A helical minibinder against bacterial S23 ribosomal protein

The target is a bacterial protein annotated as S23 ribosomal protein.

Target sequence: MVTRYQELKVWQKSIDLIEQIYVIVNKFPKTETFSLVDQLKRSAVSIASNIAEWSERWTKKENIHFLYIAKWSAAELETQLIISERLRFMSKDDFTIIHATILEVLKMLSSYISYHKTHS

Its binding site is a helical surface on which aromatic, aliphatic and charged side chains lie close together. The binder is a miniprotein of 86 residues that meets this surface mainly through its first and third helices.

Starting binder: DDDDDDDKELIQLLVKLIVSILEEFFSDLDLDDEERKKAKKIIKELRKLGKKNKSLTEPIKDIRKLRQEFDFMFFGEDFGFIYGRR

All structures and binding outcomes here come from computation, not measurement. Each mutant is a variant of the binder, built on and compared with the reference, the best design up to that point.

The first mutant changes leucine 13 to tyrosine and glutamate 24 to aspartate, both in the first helix. The predicted outcome for engagement of the target is an improvement. Leu13 has no steady contact, whereas tyrosine packs against target Glu78 and hydrogen bonds to it. The shorter Asp24 keeps the hydrogen bond to target Tyr68 and the salt bridge to Lys117. The added bond is a plausible source of the gain, though the mutations are not separated. Both enter the reference.

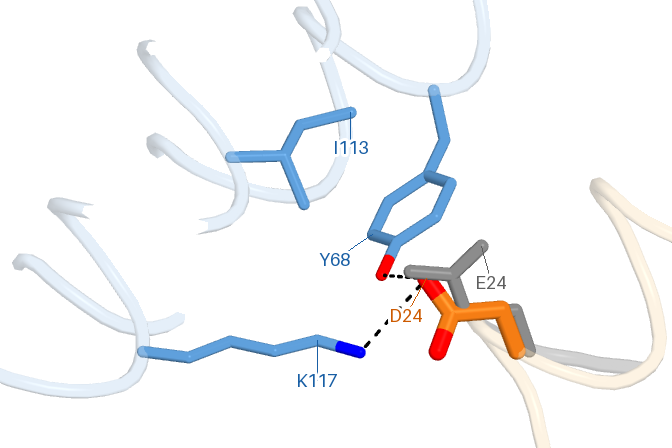
Glutamate 24 to aspartate, with the old side chain gray, the new one orange, and target Tyr68, Ile113 and Lys117 blue. The close-ups each come from a single predicted structure, whose polar contacts are dashed; the text counts only contacts that most of the models share.

In terms of predicted binding, leucine 22 to methionine with arginine 67 to tyrosine is a step backward. Position 22 packs on target Trp72 either way. Arg67, in the third helix, also lies against that ring, while hydrogen bonding to target Ser73 and pairing with Glu76. Tyrosine keeps only the packing, and the binder shifts, suggesting that the polar contacts help position it.

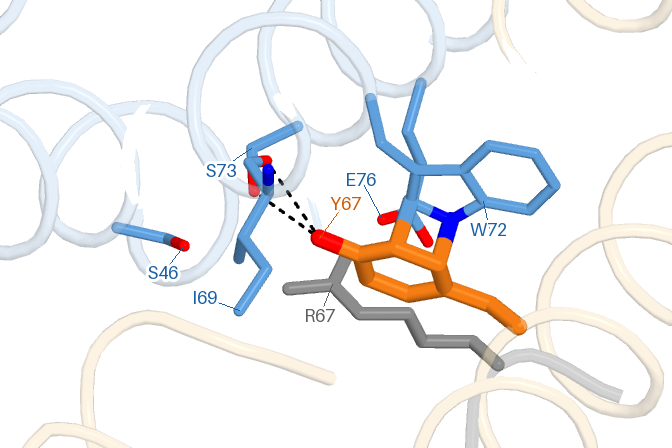
Arginine 67 to tyrosine, with target Ser46, Ile69, Trp72, Ser73 and Glu76.

Introduced together, aspartate 7 to tyrosine and phenylalanine 70 to leucine are a predicted setback. Position 7 trades a salt bridge with target Arg86 for packing on Ile83 and Leu87. In the third helix, Phe70 spans target Ile69 and Trp72, but the smaller leucine reaches only Trp72. Binder Asp24 also loses its hydrogen bond.

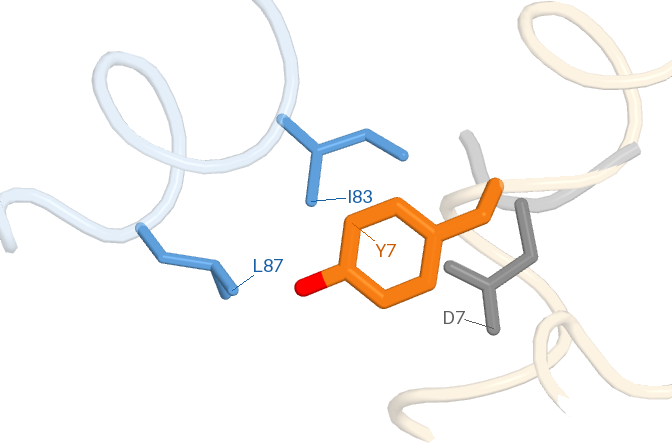
Aspartate 7 to tyrosine near target Ile83 and Leu87, with the old binder overlaid on the new pose.

Arginine 67 to phenylalanine with isoleucine 82 to tryptophan appears, in the model, to impair binding severely. Phenylalanine packs on target Trp72 and Glu76 but can supply neither the arginine's hydrogen bond nor its charge, and the binder again shifts. Position 82, in a loop, makes no steady contact in either form. An aromatic ring seems a poor substitute beside this target carboxylate.

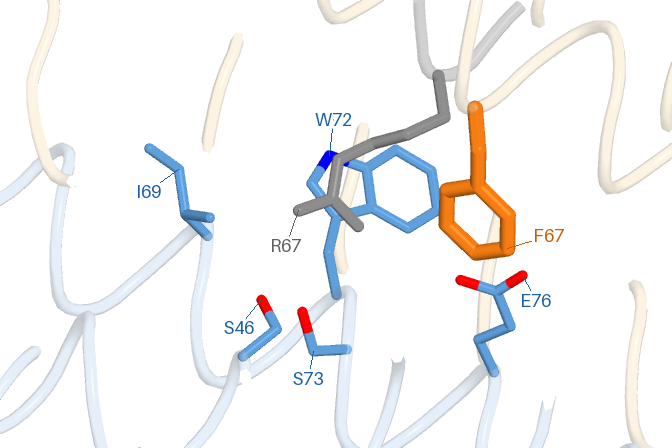
Arginine 67 to phenylalanine, with target Ser46, Ile69, Trp72, Ser73 and Glu76.

For aspartate 7 to glutamine with arginine 86 to glutamine, the predicted outcome is essentially no change. The salt bridge from position 7 to target Arg86 disappears, and the binder's own terminal residue 86 has no steady partner before or after. That bridge therefore seems dispensable, and is unlikely alone to explain the earlier Tyr7 result. The reference stays.

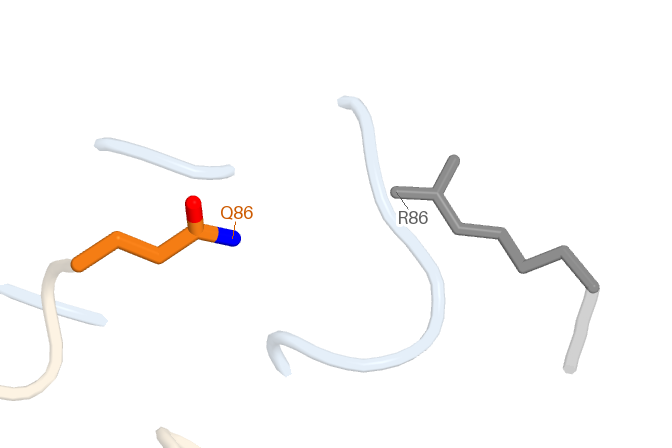
Arginine 86 to glutamine, with the old binder overlaid on the new pose and no target residue close enough to draw.

In predicted binding, aspartate 6 to isoleucine with phenylalanine 25 to tyrosine improves on the reference. In the first helix, Ile6 replaces a backbone hydrogen bond to target Arg86 with packing. Tyr25 keeps the ring contacts with target His65 and Tyr68, reaches Ile64, and adds a hydrogen bond to His65. Tyrosine plausibly suits a patch that offers both a nonpolar surface and a polar partner. Both mutations are carried forward.

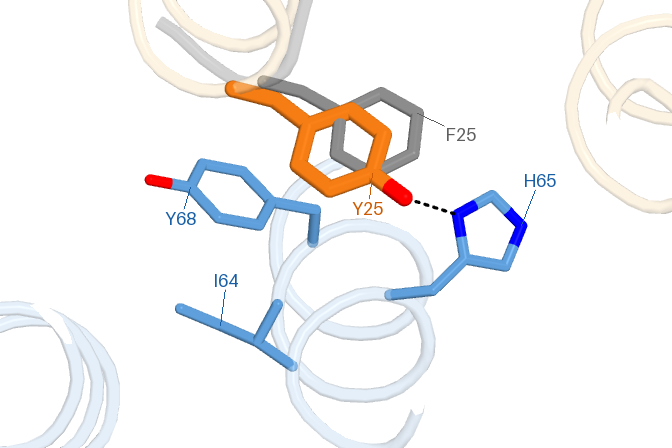
Phenylalanine 25 to tyrosine, with target Ile64, His65 and Tyr68.

Brought into this binder, tyrosine 13 to leucine and phenylalanine 70 to tyrosine are a large predicted setback. Leu13 gives up the bond to target Glu78 and only grazes Ile82. Phe70 sits among target His65, Tyr68, Ile69 and Trp72, whereas Tyr70 merely brushes His65 and Ile69. Here the site may have no room or partner for a hydroxyl.

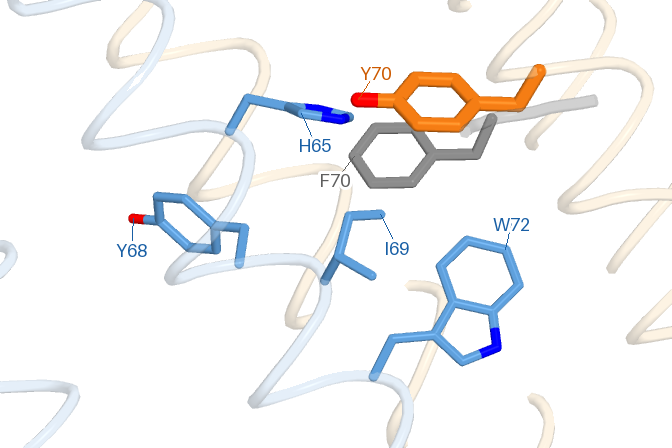
Phenylalanine 70 to tyrosine, with target His65, Tyr68, Ile69 and Trp72.

Tyrosine 13 to phenylalanine with leucine 14 to aspartate appears to weaken predicted binding sharply. Without its hydroxyl, residue 13 loses target Glu78. Leu14 covers target Ala75, Glu76 and Thr79, while aspartate retains only Thr79, albeit with a hydrogen bond. Placing a carboxylate on a nonpolar patch near acidic residues is probably costly.

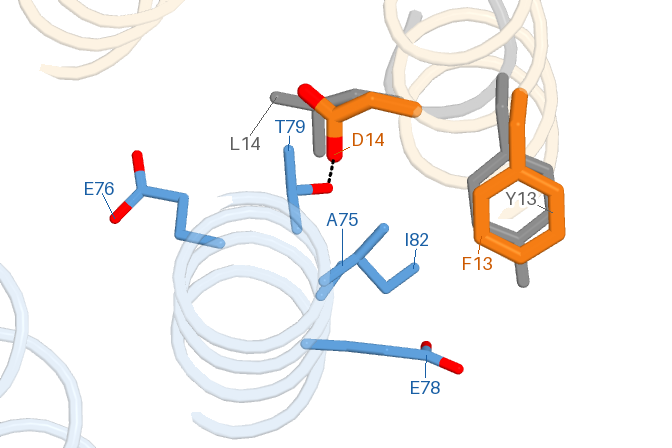
Leucine 14 to aspartate and tyrosine 13 to phenylalanine, with target Ala75, Glu76, Glu78, Thr79 and Ile82.

The computed outcome of leucine 10 to arginine with tyrosine 83 to serine is a loss. In the first helix, Leu10 packs on target Ile82 and Arg86. Arginine keeps only Ile82 and brings a positive charge to a region that already has one. In the loop, serine loses the tyrosine's packing and hydrogen bond with target Arg57. Either change could be responsible.

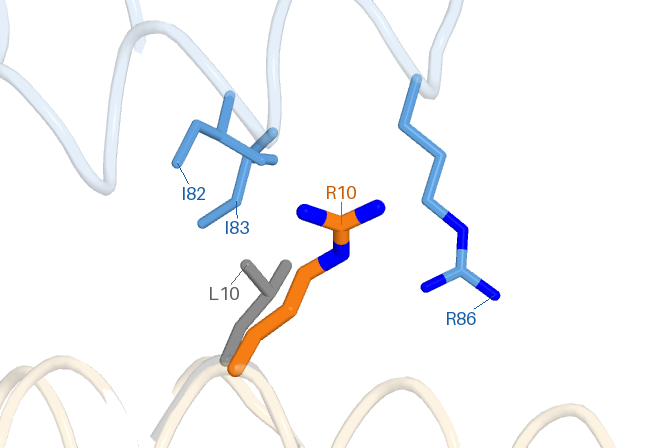
Leucine 10 to arginine, with target Ile82, Ile83 and Arg86.

In modelled binding, the combination of leucine 22 to methionine, tyrosine 25 to methionine and leucine 46 to isoleucine is a long step backward. Met22 still meets target Trp72, but Ile46, in the second helix, all but loses that contact. Met25 keeps target Tyr68 and abandons Ile64 and His65, and binder Asp24 loses both polar links. A flexible chain seems unable to replace the ring and hydroxyl.

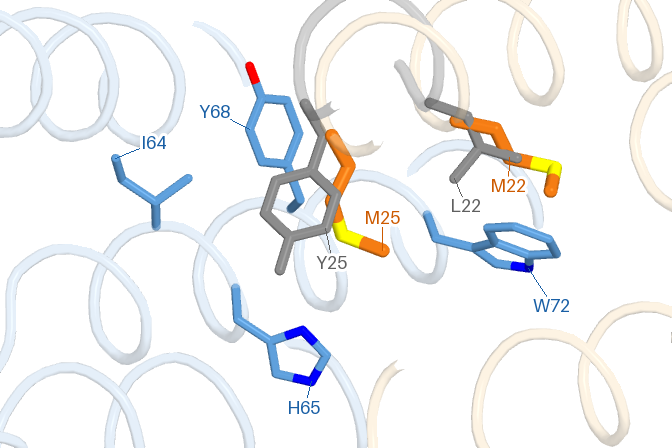
Tyrosine 25 to methionine and leucine 22 to methionine, with target Ile64, His65, Tyr68 and Trp72.

Introduced as a pair, leucine 10 to alanine and phenylalanine 70 to tyrosine are a major predicted setback. The small alanine leaves target Ile82 and Arg86 and scarcely reaches Thr79 and Ile83. Tyr70 again withdraws from the aromatic cluster, only skimming target Ile69. Its recurrence with a different partner strengthens the case against this hydroxyl without isolating it.

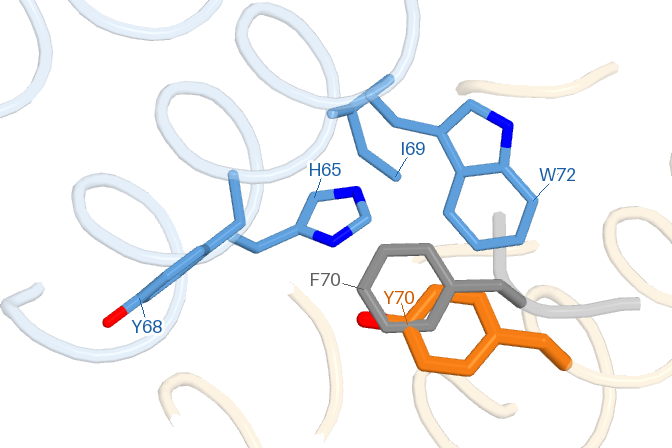
Phenylalanine 70 to tyrosine, with target His65, Tyr68, Ile69 and Trp72.

Arginine 64 to lysine with arginine 85 to histidine appears, by prediction, to improve binding. Arg64, in the third helix, lies close to the like-charged target Arg42. Lysine avoids that approach and has no steady contact in this model, nor does either residue at loop position 85. Relief of repulsion is a reasonable inference. This mutant becomes the reference.

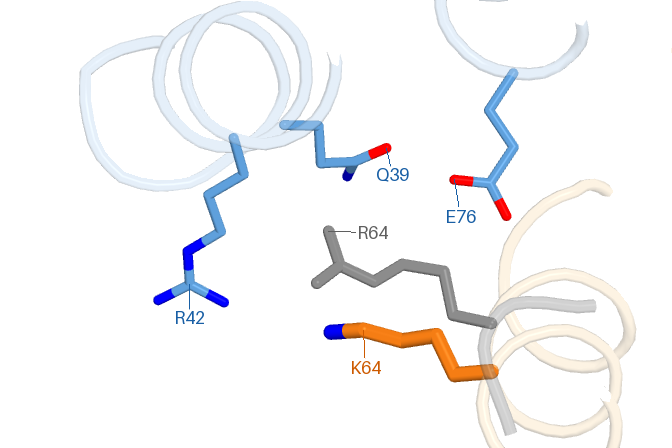
Arginine 64 to lysine, with target Gln39, Arg42 and Glu76.

For isoleucine 60 to threonine with lysine 64 to arginine, the predicted outcome is a large loss. Thr60, also in the third helix, gains only glancing contact with target Gln39 and Gln80. Arg64 restores the close approach to target Arg42. This fits the repulsion argument, although the threonine may contribute.

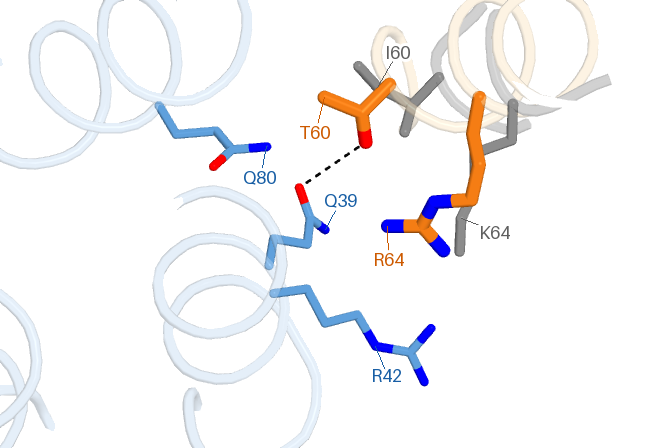
Lysine 64 to arginine and isoleucine 60 to threonine, with target Gln39, Arg42 and Gln80.

In terms of predicted binding, aspartate 24 to glutamate with isoleucine 82 to leucine falls far behind the reference. The longer acid still packs on target Tyr68, but loses the hydrogen bond and pairs with Lys71 instead of Lys117. Residue 82 remains without a steady partner. Glutamate made the original contacts in the starting binder, so the preference for aspartate probably depends on context.

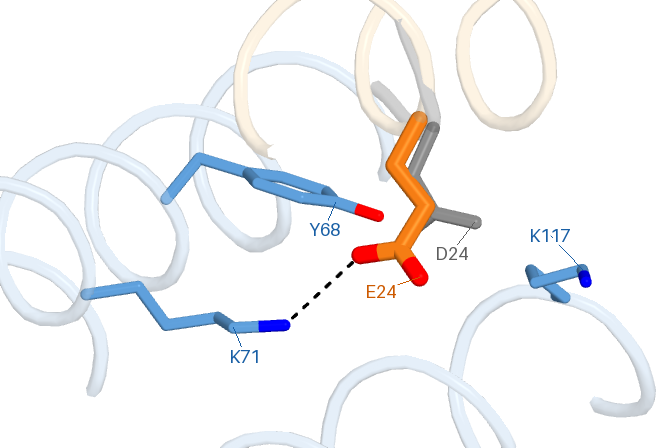
Aspartate 24 to glutamate, with target Tyr68, Lys71 and Lys117.

Placed in this binder, threonine 57 to valine and phenylalanine 79 to isoleucine are a severe predicted setback. Position 57, in the third helix, has no steady contact either way, and loop position 79 loses only a faint touch on target Phe66. Binder Tyr83 comes away from target Glu53 and Phe66, but the mutated residues' own contacts do not explain the result.

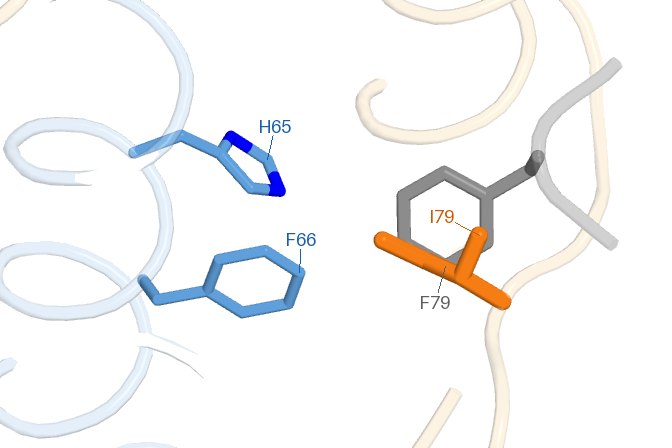
Phenylalanine 79 to isoleucine near target His65 and Phe66, with the old binder overlaid on the new pose.

Phenylalanine 75 to asparagine with tyrosine 83 to phenylalanine appears to impair modelled binding. At the end of the third helix, Asn75 hydrogen bonds to target His65 but gives up the ring's packing on Glu62. Phe83 loses target Glu53 and Phe66. The binder shifts and its Tyr25 no longer bonds to His65, so the new hydrogen bond seems poor compensation.

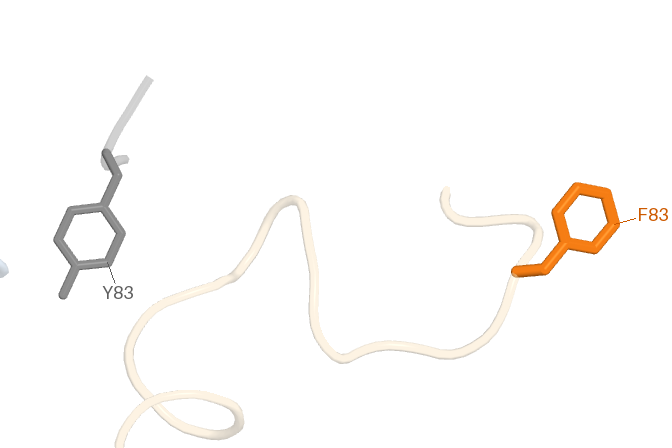
Tyrosine 83 to phenylalanine, with the old binder overlaid on the new pose and no target residue close enough to draw.

The predicted outcome of aspartate 28 to phenylalanine, threonine 57 to valine and isoleucine 60 to threonine is no real change. At the end of the first helix, Phe28 exchanges a salt bridge with target Lys117 for packing on Ile64, while still lying against the lysine. Positions 57 and 60 have no steady contacts. Gains and losses may cancel, and the reference is unchanged.

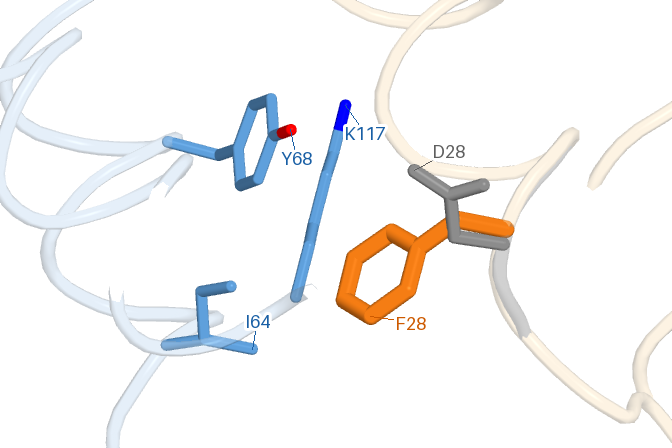
Aspartate 28 to phenylalanine, with target Ile64, Tyr68 and Lys117.

In computed binding, glutamine 12 to glutamate, lysine 52 to glutamate and isoleucine 60 to threonine together mark a large step backward. None of these positions, in the first helix, a loop and the third helix respectively, contacts the target steadily before or after. The added negative charge might matter, but the contacts leave the loss unexplained.

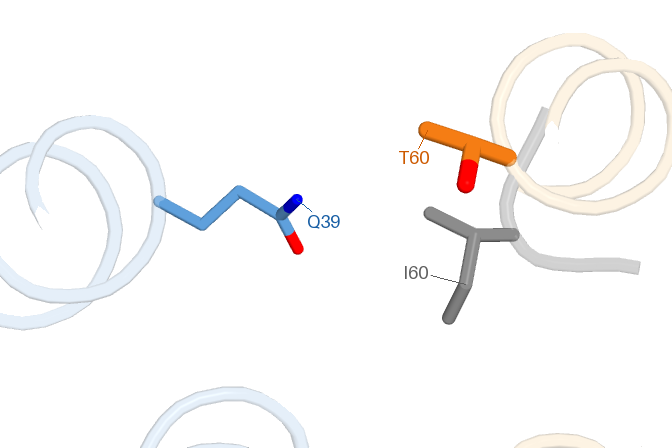
Isoleucine 60 to threonine, with target Gln39.

Introduced together, aspartate 28 to phenylalanine, proline 59 to alanine and phenylalanine 79 to isoleucine are a predicted improvement. Phe28 again forgoes the salt bridge and now packs on target Ile64, Lys117 and Ser120. Neither Ala59 nor Ile79 has a steady contact, though removing proline may favor the third helix. Phe28 has also appeared in a neutral mutant and Ile79 in a much poorer one, so credit belongs to the combination. All three are kept.

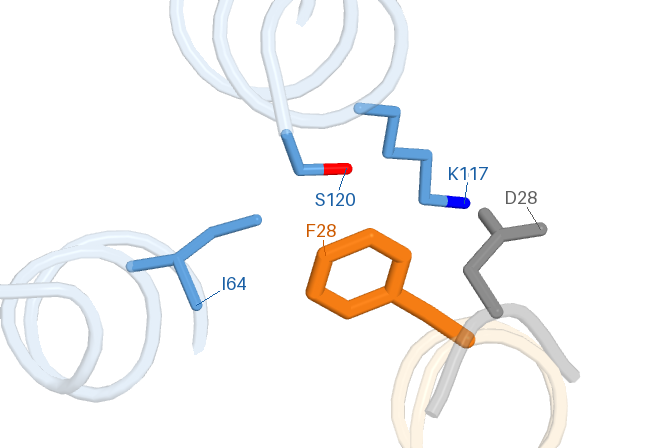
Aspartate 28 to phenylalanine, with target Ile64, Lys117 and Ser120.

This mutant is the best design overall, with a confidently modelled interface and predicted binding far better than that of the starting binder.

Final binder: DDDDDIDKELIQYLVKLIVSILEDYFSFLDLDDEERKKAKKIIKELRKLGKKNKSLTEAIKDIKKLRQEFDFMFFGEDIGFIYGHR

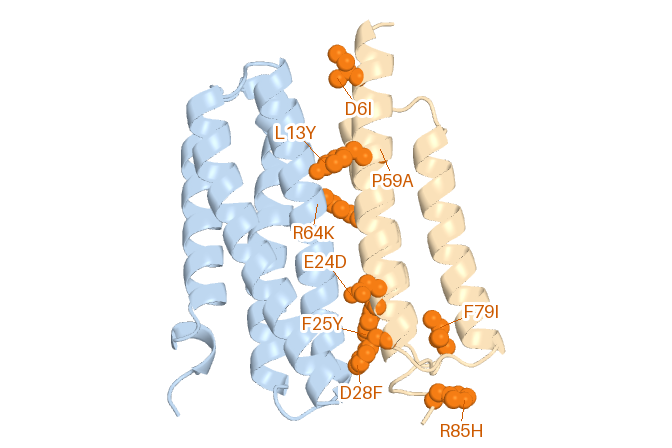
The final complex, with the target pale blue, the binder pale orange, and side chains that differ from the start as orange spheres.

The predictions favor a nonpolar core with well-placed polar contacts around it. Binder Leu10, Leu14 and Leu17 cover the target's surface from Ala75 to Ile83, while Ile18, Leu22, Ile63 and Phe70 surround target Trp72. Around that core, they favor binder Tyr13 for target Glu78, Tyr25 for His65, Asp24 for Tyr68 and Lys117, and Arg67 for Glu76. Lysine is preferred at binder position 64, where in the final model it reaches target Ser43 and Glu76. Binder Phe75 and Tyr83 cover the edge near target Glu62, and Phe28 can extend the packing to Ile64.

Although the mutations were never tested singly, the predictions argue against charge or a small side chain at binder positions 10 and 14, tyrosine or leucine at 70, an aromatic ring at 67, and an arginine that crowds target Arg42. They favor hydrogen bonds that add to existing packing over those gained at its expense.